# Side-chain swaps in a nanobody against a tetratricopeptide repeat protein

The target is a tetratricopeptide repeat protein from Succinimonas amylolytica.

Target sequence: MYDESGCFNLGHLYINGHGVRQDYQQAGTYFEKACNLSNGSVCIFIGNLYADGQGVKQDYHQAKTYYEKACNLNYGLGCRYLGNLYENGEGVRQNYQTAKEYYGKACDLGHQGGCDIYRELKQKGY

Starting nanobody, numbered sequentially along the chain: EVQLVESGGGVVQPGGSLRLSCVASRISLRLDIVAWYRQTPGNQRDWLATIYPLDLKAYADSVKGRFTVSRDNAKNTVYLQMNSLRPEDTALYYCRDEENDYWGQGTLVTVSS

Predicted structure:
Amino acid sequence: MYDESGCFNLGHLYINGHGVRQDYQQAGTYFEKACNLSNGSVCIFIGNLYADGQGVKQDYHQAKTYYEKACNLNYGLGCRYLGNLYENGEGVRQNYQTAKEYYGKACDLGHQGGCDIYRELKQKGY
Amino acid sequence: EVQLVESGGGVVQPGGSLRLSCVASRISLRLDIVAWYRQTPGNQRDWLATIYPLDLKAYADSVKGRFTVSRDNAKNTVYLQMNSLRPEDTALYYCRDEENDYWGQGTLVTVSS
């Protein structure tokens, strides 16, 4: 039975093909398990790997998927990073109203950075 | 007032080591994502390393194998252990609490003969 760290390590092994045949689909399965076991923090780590292309090909659509998982687990930073994707049009069509809504959710979850950006966008008419 | 304070910078010979500290006040770093950056004059800040909850870590290729990020929750502190230092590591070093978007003021590292 694997905990968060064990599931992440298996995903990483499958990404790199170290000791196993490389298998991106199997890596994704283990990353998803690790993310779900972690209250959202591992989701952010995996999302950032994809956003930055760290050990994987850069992929903002995959980053968005993991930030959504974090946000849906009520991990405020996940909602904050979703807001950033929409604000910048990374992996999605740019949309300031949608970004503001995600920043507001981050704020409601206790993430102060989200509150500050939400207020800025609201003051600008969004 | 929330503050992040970096310390541990100084002058060191090539091949030497330093340990930088990032200490937070008024917030806990225990479950936060914390990163280290460095900056040379006239350039943007370069990402170096990040520590996540559950002791997960990521490193830029330029420092992988030489730098190690770690956390001591009893001291509300994140560390950057820098080994095998080179003249090109000379920079102002910052920590950032990614969770709360706070930056420290920086600590200067100079690697020279």

Every structure and outcome here comes from computation, and none has been measured.

## Glu99 to Trp

The binder's Glu99, in CDR3, hydrogen-bonds to the target's Tyr75. Putting Trp there is predicted to reduce affinity sharply, so the starting sequence remains the working design. The variant has no reliable placement on the target. Perhaps the bulky indole cannot fit where the flexible carboxylate sat.

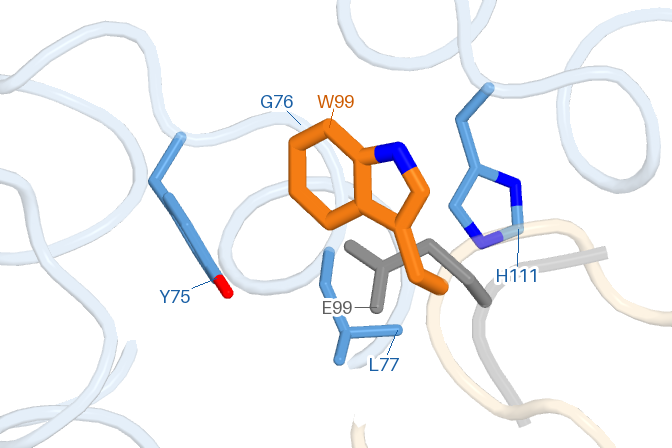
Glu99 to Trp, with the old side chain gray, the new one orange, and target residues including Tyr75, Leu77 and His111 blue. Dashes in these pictures mark polar contacts in a single prediction; the discussion ignores those that don't recur across predictions.

## Asp101 to Glu

Further along CDR3, Asp101 forms a salt bridge with the target's Arg80. With Glu, the binder is predicted to rank above the working design, and the swap is kept. Glu101 preserves the bridge and also rests against target His111, probably thanks to its extra methylene.

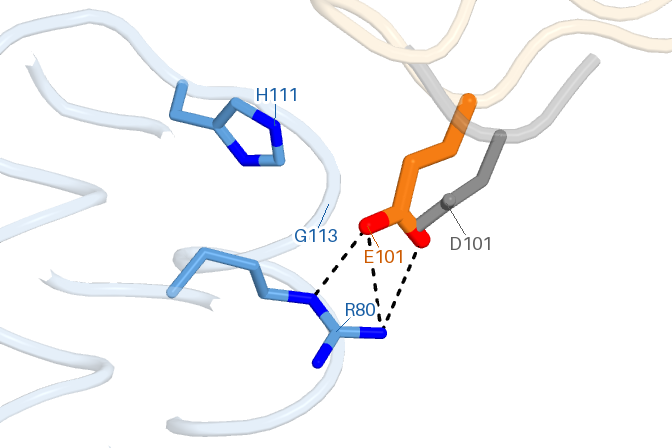
Asp101 to Glu, beside target Arg80, His111 and Gly113.

## Ile33 to Gln, Pro53 to Val and Glu98 to Arg

Ile33 in CDR1 lies against target Ile44, Pro53 in CDR2 meets target Ser41, and Glu98 in CDR3 has a backbone hydrogen bond to target His111. Computationally, the binder carrying all three swaps binds far less favorably than the working design. No convincing complex emerges. Lost hydrophobic contact, a looser loop or the reversed charge could each be responsible.

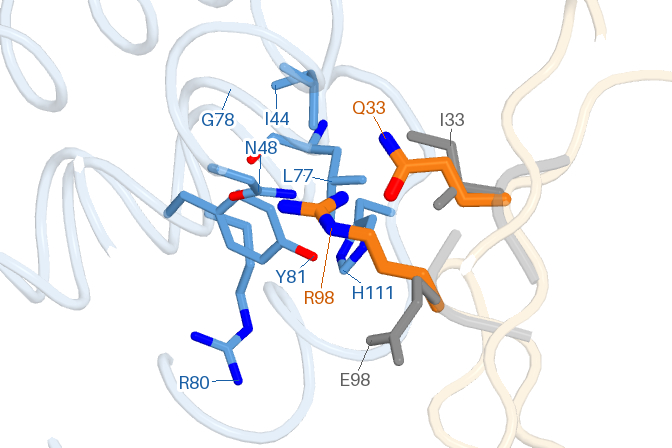
Glu98 to Arg and Ile33 to Gln, laid onto the earlier pose near target Ile44, Arg80 and His111.

## Glu99 to Asp

Glu99 now both hydrogen-bonds to target Tyr75 and leans on it. With the shorter Asp, predicted association is on par with the working design, which keeps Glu. Asp99 retains the bond to Tyr75 and trades the packing for a backbone hydrogen bond to target His111, apparently an even exchange.

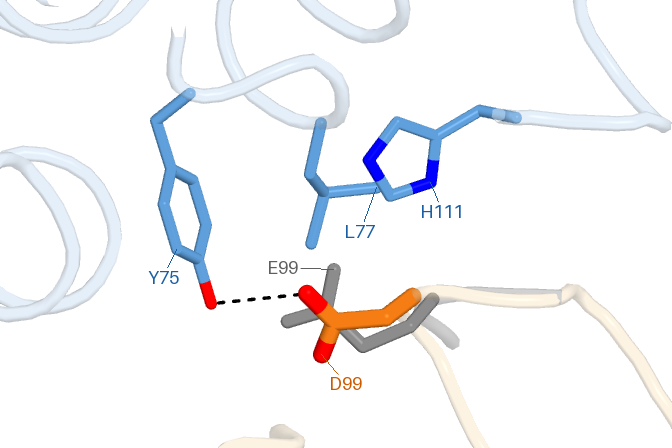
Glu99 to Asp, with target Tyr75, Leu77 and His111.

## Glu98 to Val

Glu98 meets the target through its backbone hydrogen bond to His111. Swap in Val and the binder ends up weaker in the prediction, so Glu stays. Val98 touches target Leu77, but the hydrogen bond is gone. The branched side chain may shift the loop, costing more than the hydrophobic contact returns.

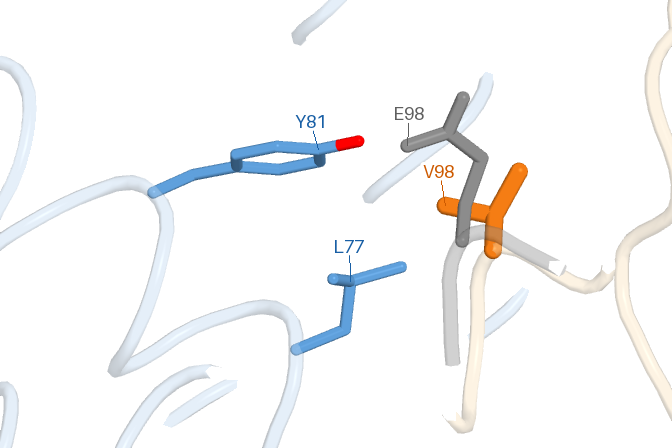
Glu98 to Val, near target Leu77 and Tyr81.

## Ile33 to Asn, Leu54 to Glu and Lys57 to Ile

Ile33 contacts target Ile44, while in CDR2 Leu54 sits against target Glu4 and Lys57 grazes target Phe45. Together these swaps cause a large drop in predicted affinity and are discarded. The complex is too uncertain to read. Placing an acid beside Glu4 or an amide against Ile44 could plausibly hurt, but no swap is isolated.

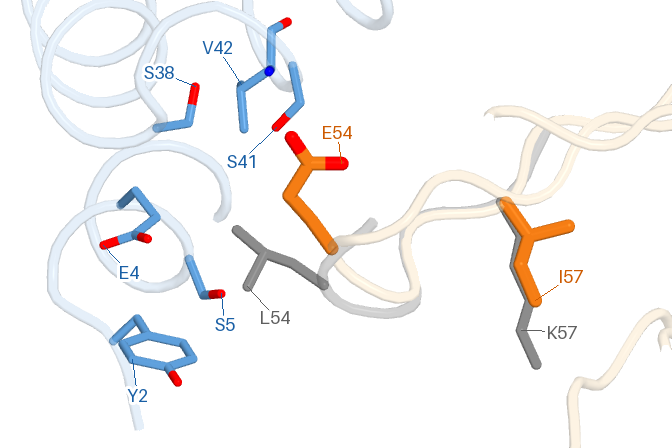
Leu54 to Glu and Lys57 to Ile, superimposed on the earlier pose near target Glu4, Ser5 and Val42.

## Asp32 to Leu, Ala58 to Met and Glu101 to Asp

Asp32 in CDR1 has no lasting contact with the target, Ala58 in CDR2 just brushes its Phe45, and Glu101 engages its Arg80 and His111. With these swaps, the binder is expected to rank above the working design, and all three carry forward.

Leu32 still has no regular partner, and Asp101 sits near the like charge of target Asp116. Met58, however, spreads across target Asn48, Leu49 and Gln54. That added packing is the likeliest source of the gain, though this variant alone cannot establish it.

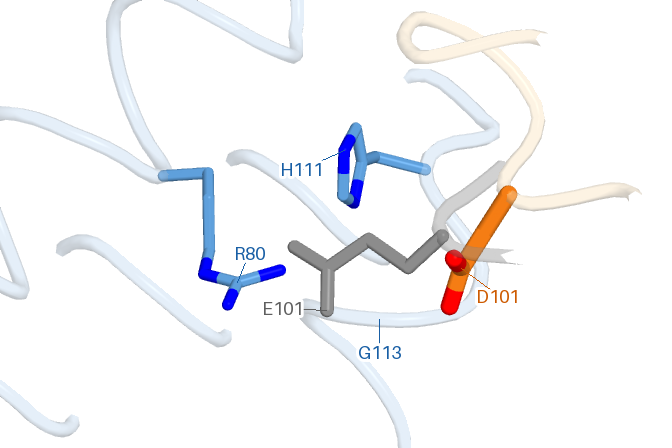
Glu101 to Asp, with target Arg80, His111 and Gly113.

## Asp101 to Tyr

Asp101 lies close to target Asp116, and Tyr removes that pairing of like charges. In the computation, this variant binds less favorably than the working design. Tyr101 does contact target Arg80, His111 and Gly113, and the binder's Glu99 gains a backbone hydrogen bond to His111. These additions do not explain the loss, but a negative charge in the vicinity of Arg80 may be worth more than packing.

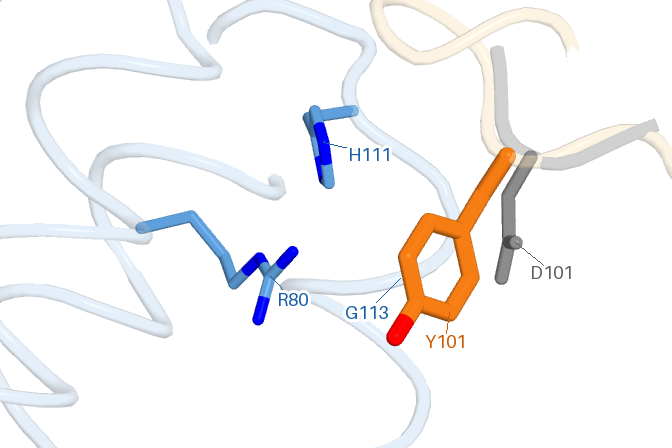
Asp101 to Tyr, alongside target Arg80, His111 and Gly113.

## Leu29 to Val

Leu29 in CDR1 makes no persistent contact with the target. With Val, modelled association matches that of the working design, and Leu is retained. Val29 also stays off the interface, which presumably explains the indifference.

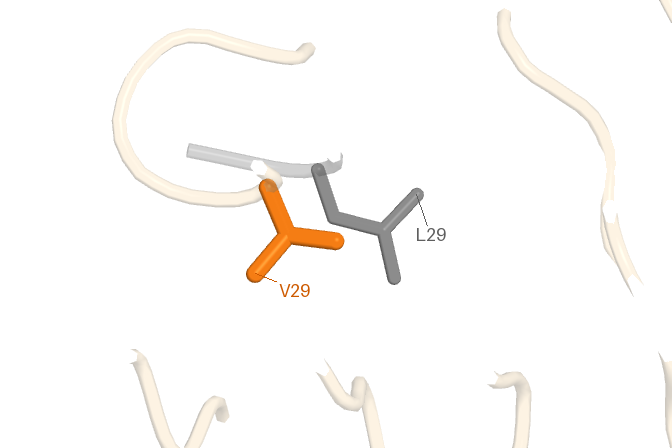
Leu29 to Val, with no target residue near enough to draw.

## Tyr52 to Leu

Tyr52 in CDR2 lies across target Ile44 and Phe45 and hydrogen-bonds to Asn48 on the same helix. Swap in Leu and the predicted binding is far weaker, so Tyr stays. The variant settles into no dependable pose. Leu is hydrophobic but has neither the flat ring nor the hydroxyl, and this site probably benefits from their combination.

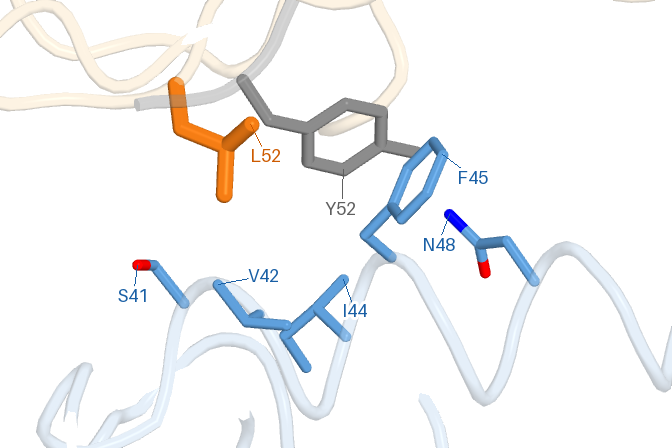
Tyr52 to Leu, with target residues including Ile44, Phe45 and Asn48.

## Leu54 to Ala

The binder's Leu54 presses against target Glu4 and Ser5. Trimming it to Ala enhances predicted affinity, and this becomes the working design. Ala54 only skims those residues, while the binder's Leu56 gains contact with target Val42 and its Asp101 with target Gly113. Removing a large greasy group from a polar patch may let the nanobody seat better.

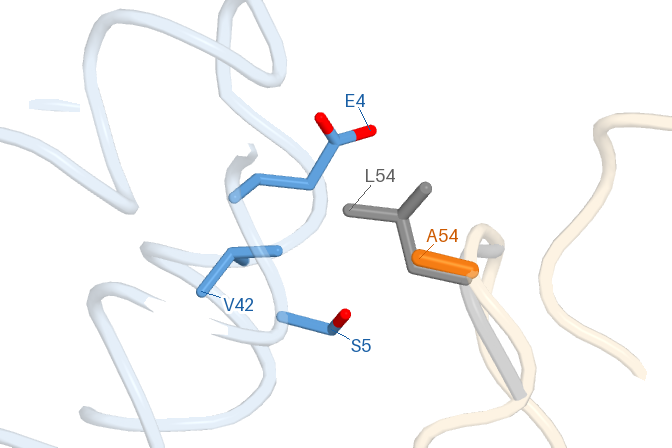
Leu54 to Ala, near target Glu4, Ser5 and Val42.

## Ala54 to Glu, Met58 to Val and Glu98 to Leu

Ala54 lightly touches target Glu4 and Ser5, Met58 now covers target Asn48, Leu49, Asp52 and Gln54, and Glu98 holds its backbone bond to target His111. With these swaps, the binder is predicted to rank far below the working design. There is no trustworthy pose to inspect. Repulsion from Glu4, shorter reach at 58 and a disturbed CDR3 are all possible causes.

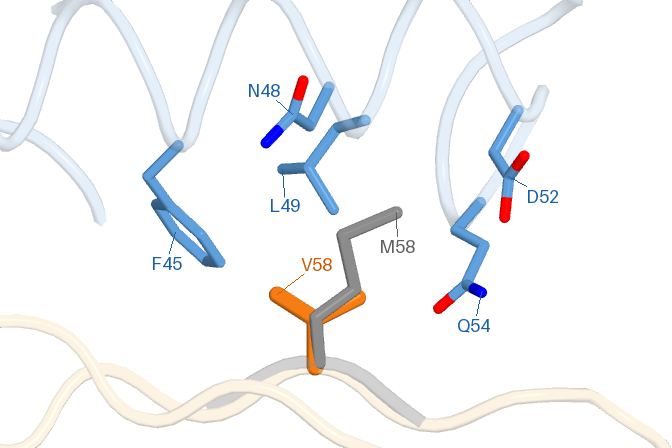
Met58 to Val, overlaid on the earlier pose beside target Asn48, Leu49, Asp52 and Gln54.

## Asp101 to Gln

Asp101 now nestles against target His111 and Gly113 and hydrogen-bonds to the Gly113 backbone, still near target Asp116. The Gln variant is computed to bind less favorably than the working design. Gln101 keeps only the Gly113 packing, and the binder's Glu99 stops leaning on target Tyr75. Although the binder's Arg96 is no longer close to target Arg80, that relief seems insufficient. As with Tyr, a neutral residue fares worse than the acid.

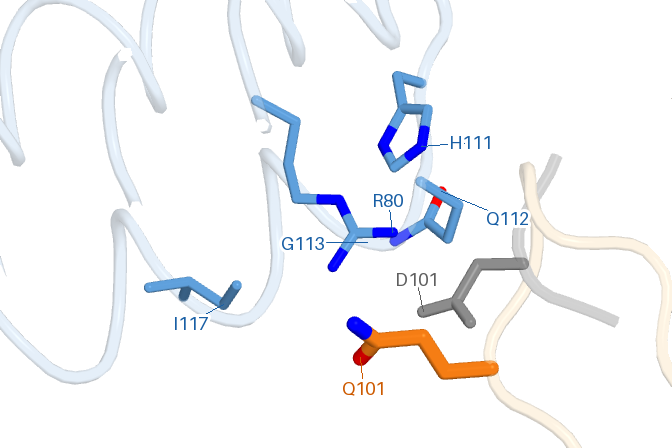
Asp101 to Gln, with target residues including Arg80, His111 and Gly113.

## Met58 to Leu

Met58 stretches over the target's helical Asn48, Leu49 and Asp52 to Gln54 in the adjoining loop. With Leu, predicted association is strongly disfavored relative to the working design. Leu58 loses target Asp52, picks up Phe45 and keeps the rest. So modest a change hardly explains the size of the drop, though unbranched Met may follow this surface more closely.

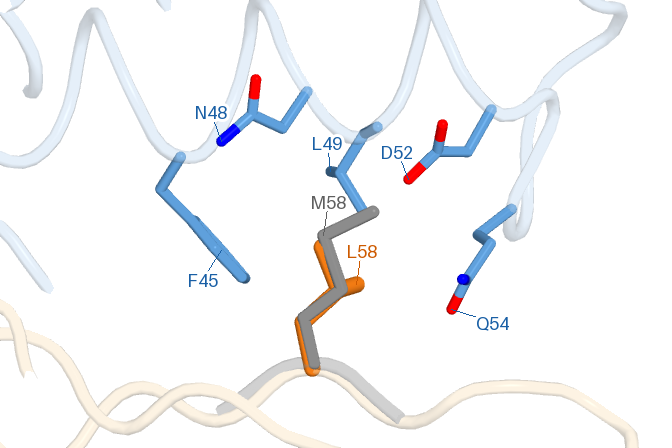
Met58 to Leu, against target Phe45, Asn48, Leu49, Asp52 and Gln54.

## Met58 to Ala

Restoring the original Ala removes most of the side chain covering target Asn48, Leu49, Asp52 and Gln54. The binder ends up much weaker in the prediction, and Met stays. Ala58 scarcely reaches target Phe45 and Gln54. The binder's Tyr59 loses its backbone hydrogen bond to Gln54, and its Asp101 moves away from target His111 and Asp116. This reversal isolates the value of Met58, which may steady the wider interface.

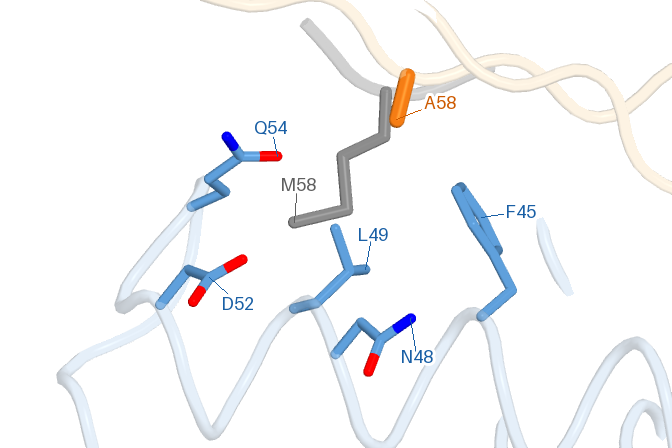
Met58 to Ala, with target Phe45, Asn48, Leu49, Asp52 and Gln54.

## Glu99 to Asp, alongside Asp101

Glu99 still hydrogen-bonds to target Tyr75 and rests on it, but binder positions 32, 54, 58 and 101 have changed since Asp was first tried. Here the swap is predicted to enhance affinity, and it is kept. Asp99 preserves both interactions with Tyr75, while the binder's Asp101 gives up its bond to the target's Gly113 backbone and leaves the vicinity of Asp116. The shorter acid may let CDR3 settle with less repulsion, a benefit that seems to depend on the surrounding sequence.

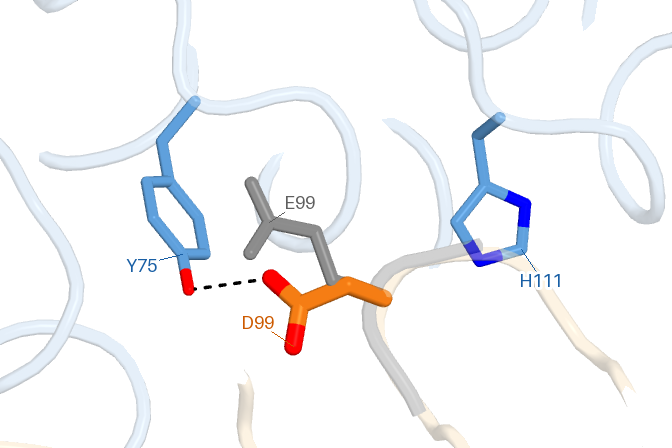
Glu99 to Asp, beside target Tyr75 and His111.

## The final design and what the target wants

The best design carries Asp32 to Leu, Leu54 to Ala, Ala58 to Met and Glu99 to Asp. It is predicted to bind far better than the starting nanobody, with a confidently modelled interface.

Final sequence: EVQLVESGGGVVQPGGSLRLSCVASRISLRLLIVAWYRQTPGNQRDWLATIYPADLKMYADSVKGRFTVSRDNAKNTVYLQMNSLRPEDTALYYCRDEDNDYWGQGTLVTVSS

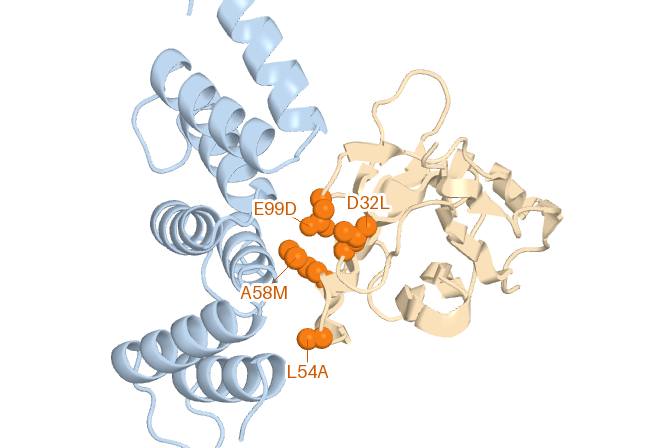
The final complex, with the target pale blue, the binder pale orange and side chains that differ from the start as orange spheres.

The predictions favor a CDR2 that fits closely along the target helix bearing Ile44, Phe45 and Asn48. They prefer Tyr at binder position 52, with its ring and hydroxyl, and long, flexible Met at 58. Leu is a poor substitute at either. At 54, facing target Glu4, small Ala beats Leu. The binder's Ile33, Pro53 and Leu56 add packing and Tyr59 a backbone bond, although none is tested alone.

In CDR3, the predictions favor acids. Glu98 keeps its backbone bond to target His111, Asp99 engages target Tyr75, and Asp101 ends up salt-bridged to target Arg80. Glu at 101 beats Asp in the starting sequence but is untested in the final one.

The swaps to avoid, by these predictions, are Val at 98, bulky Trp at 99, neutral Tyr or Gln at 101, and shorter side chains at 58. Polar residues at 33 and Glu at 54 are also suspect, though they appear only in combination with other swaps.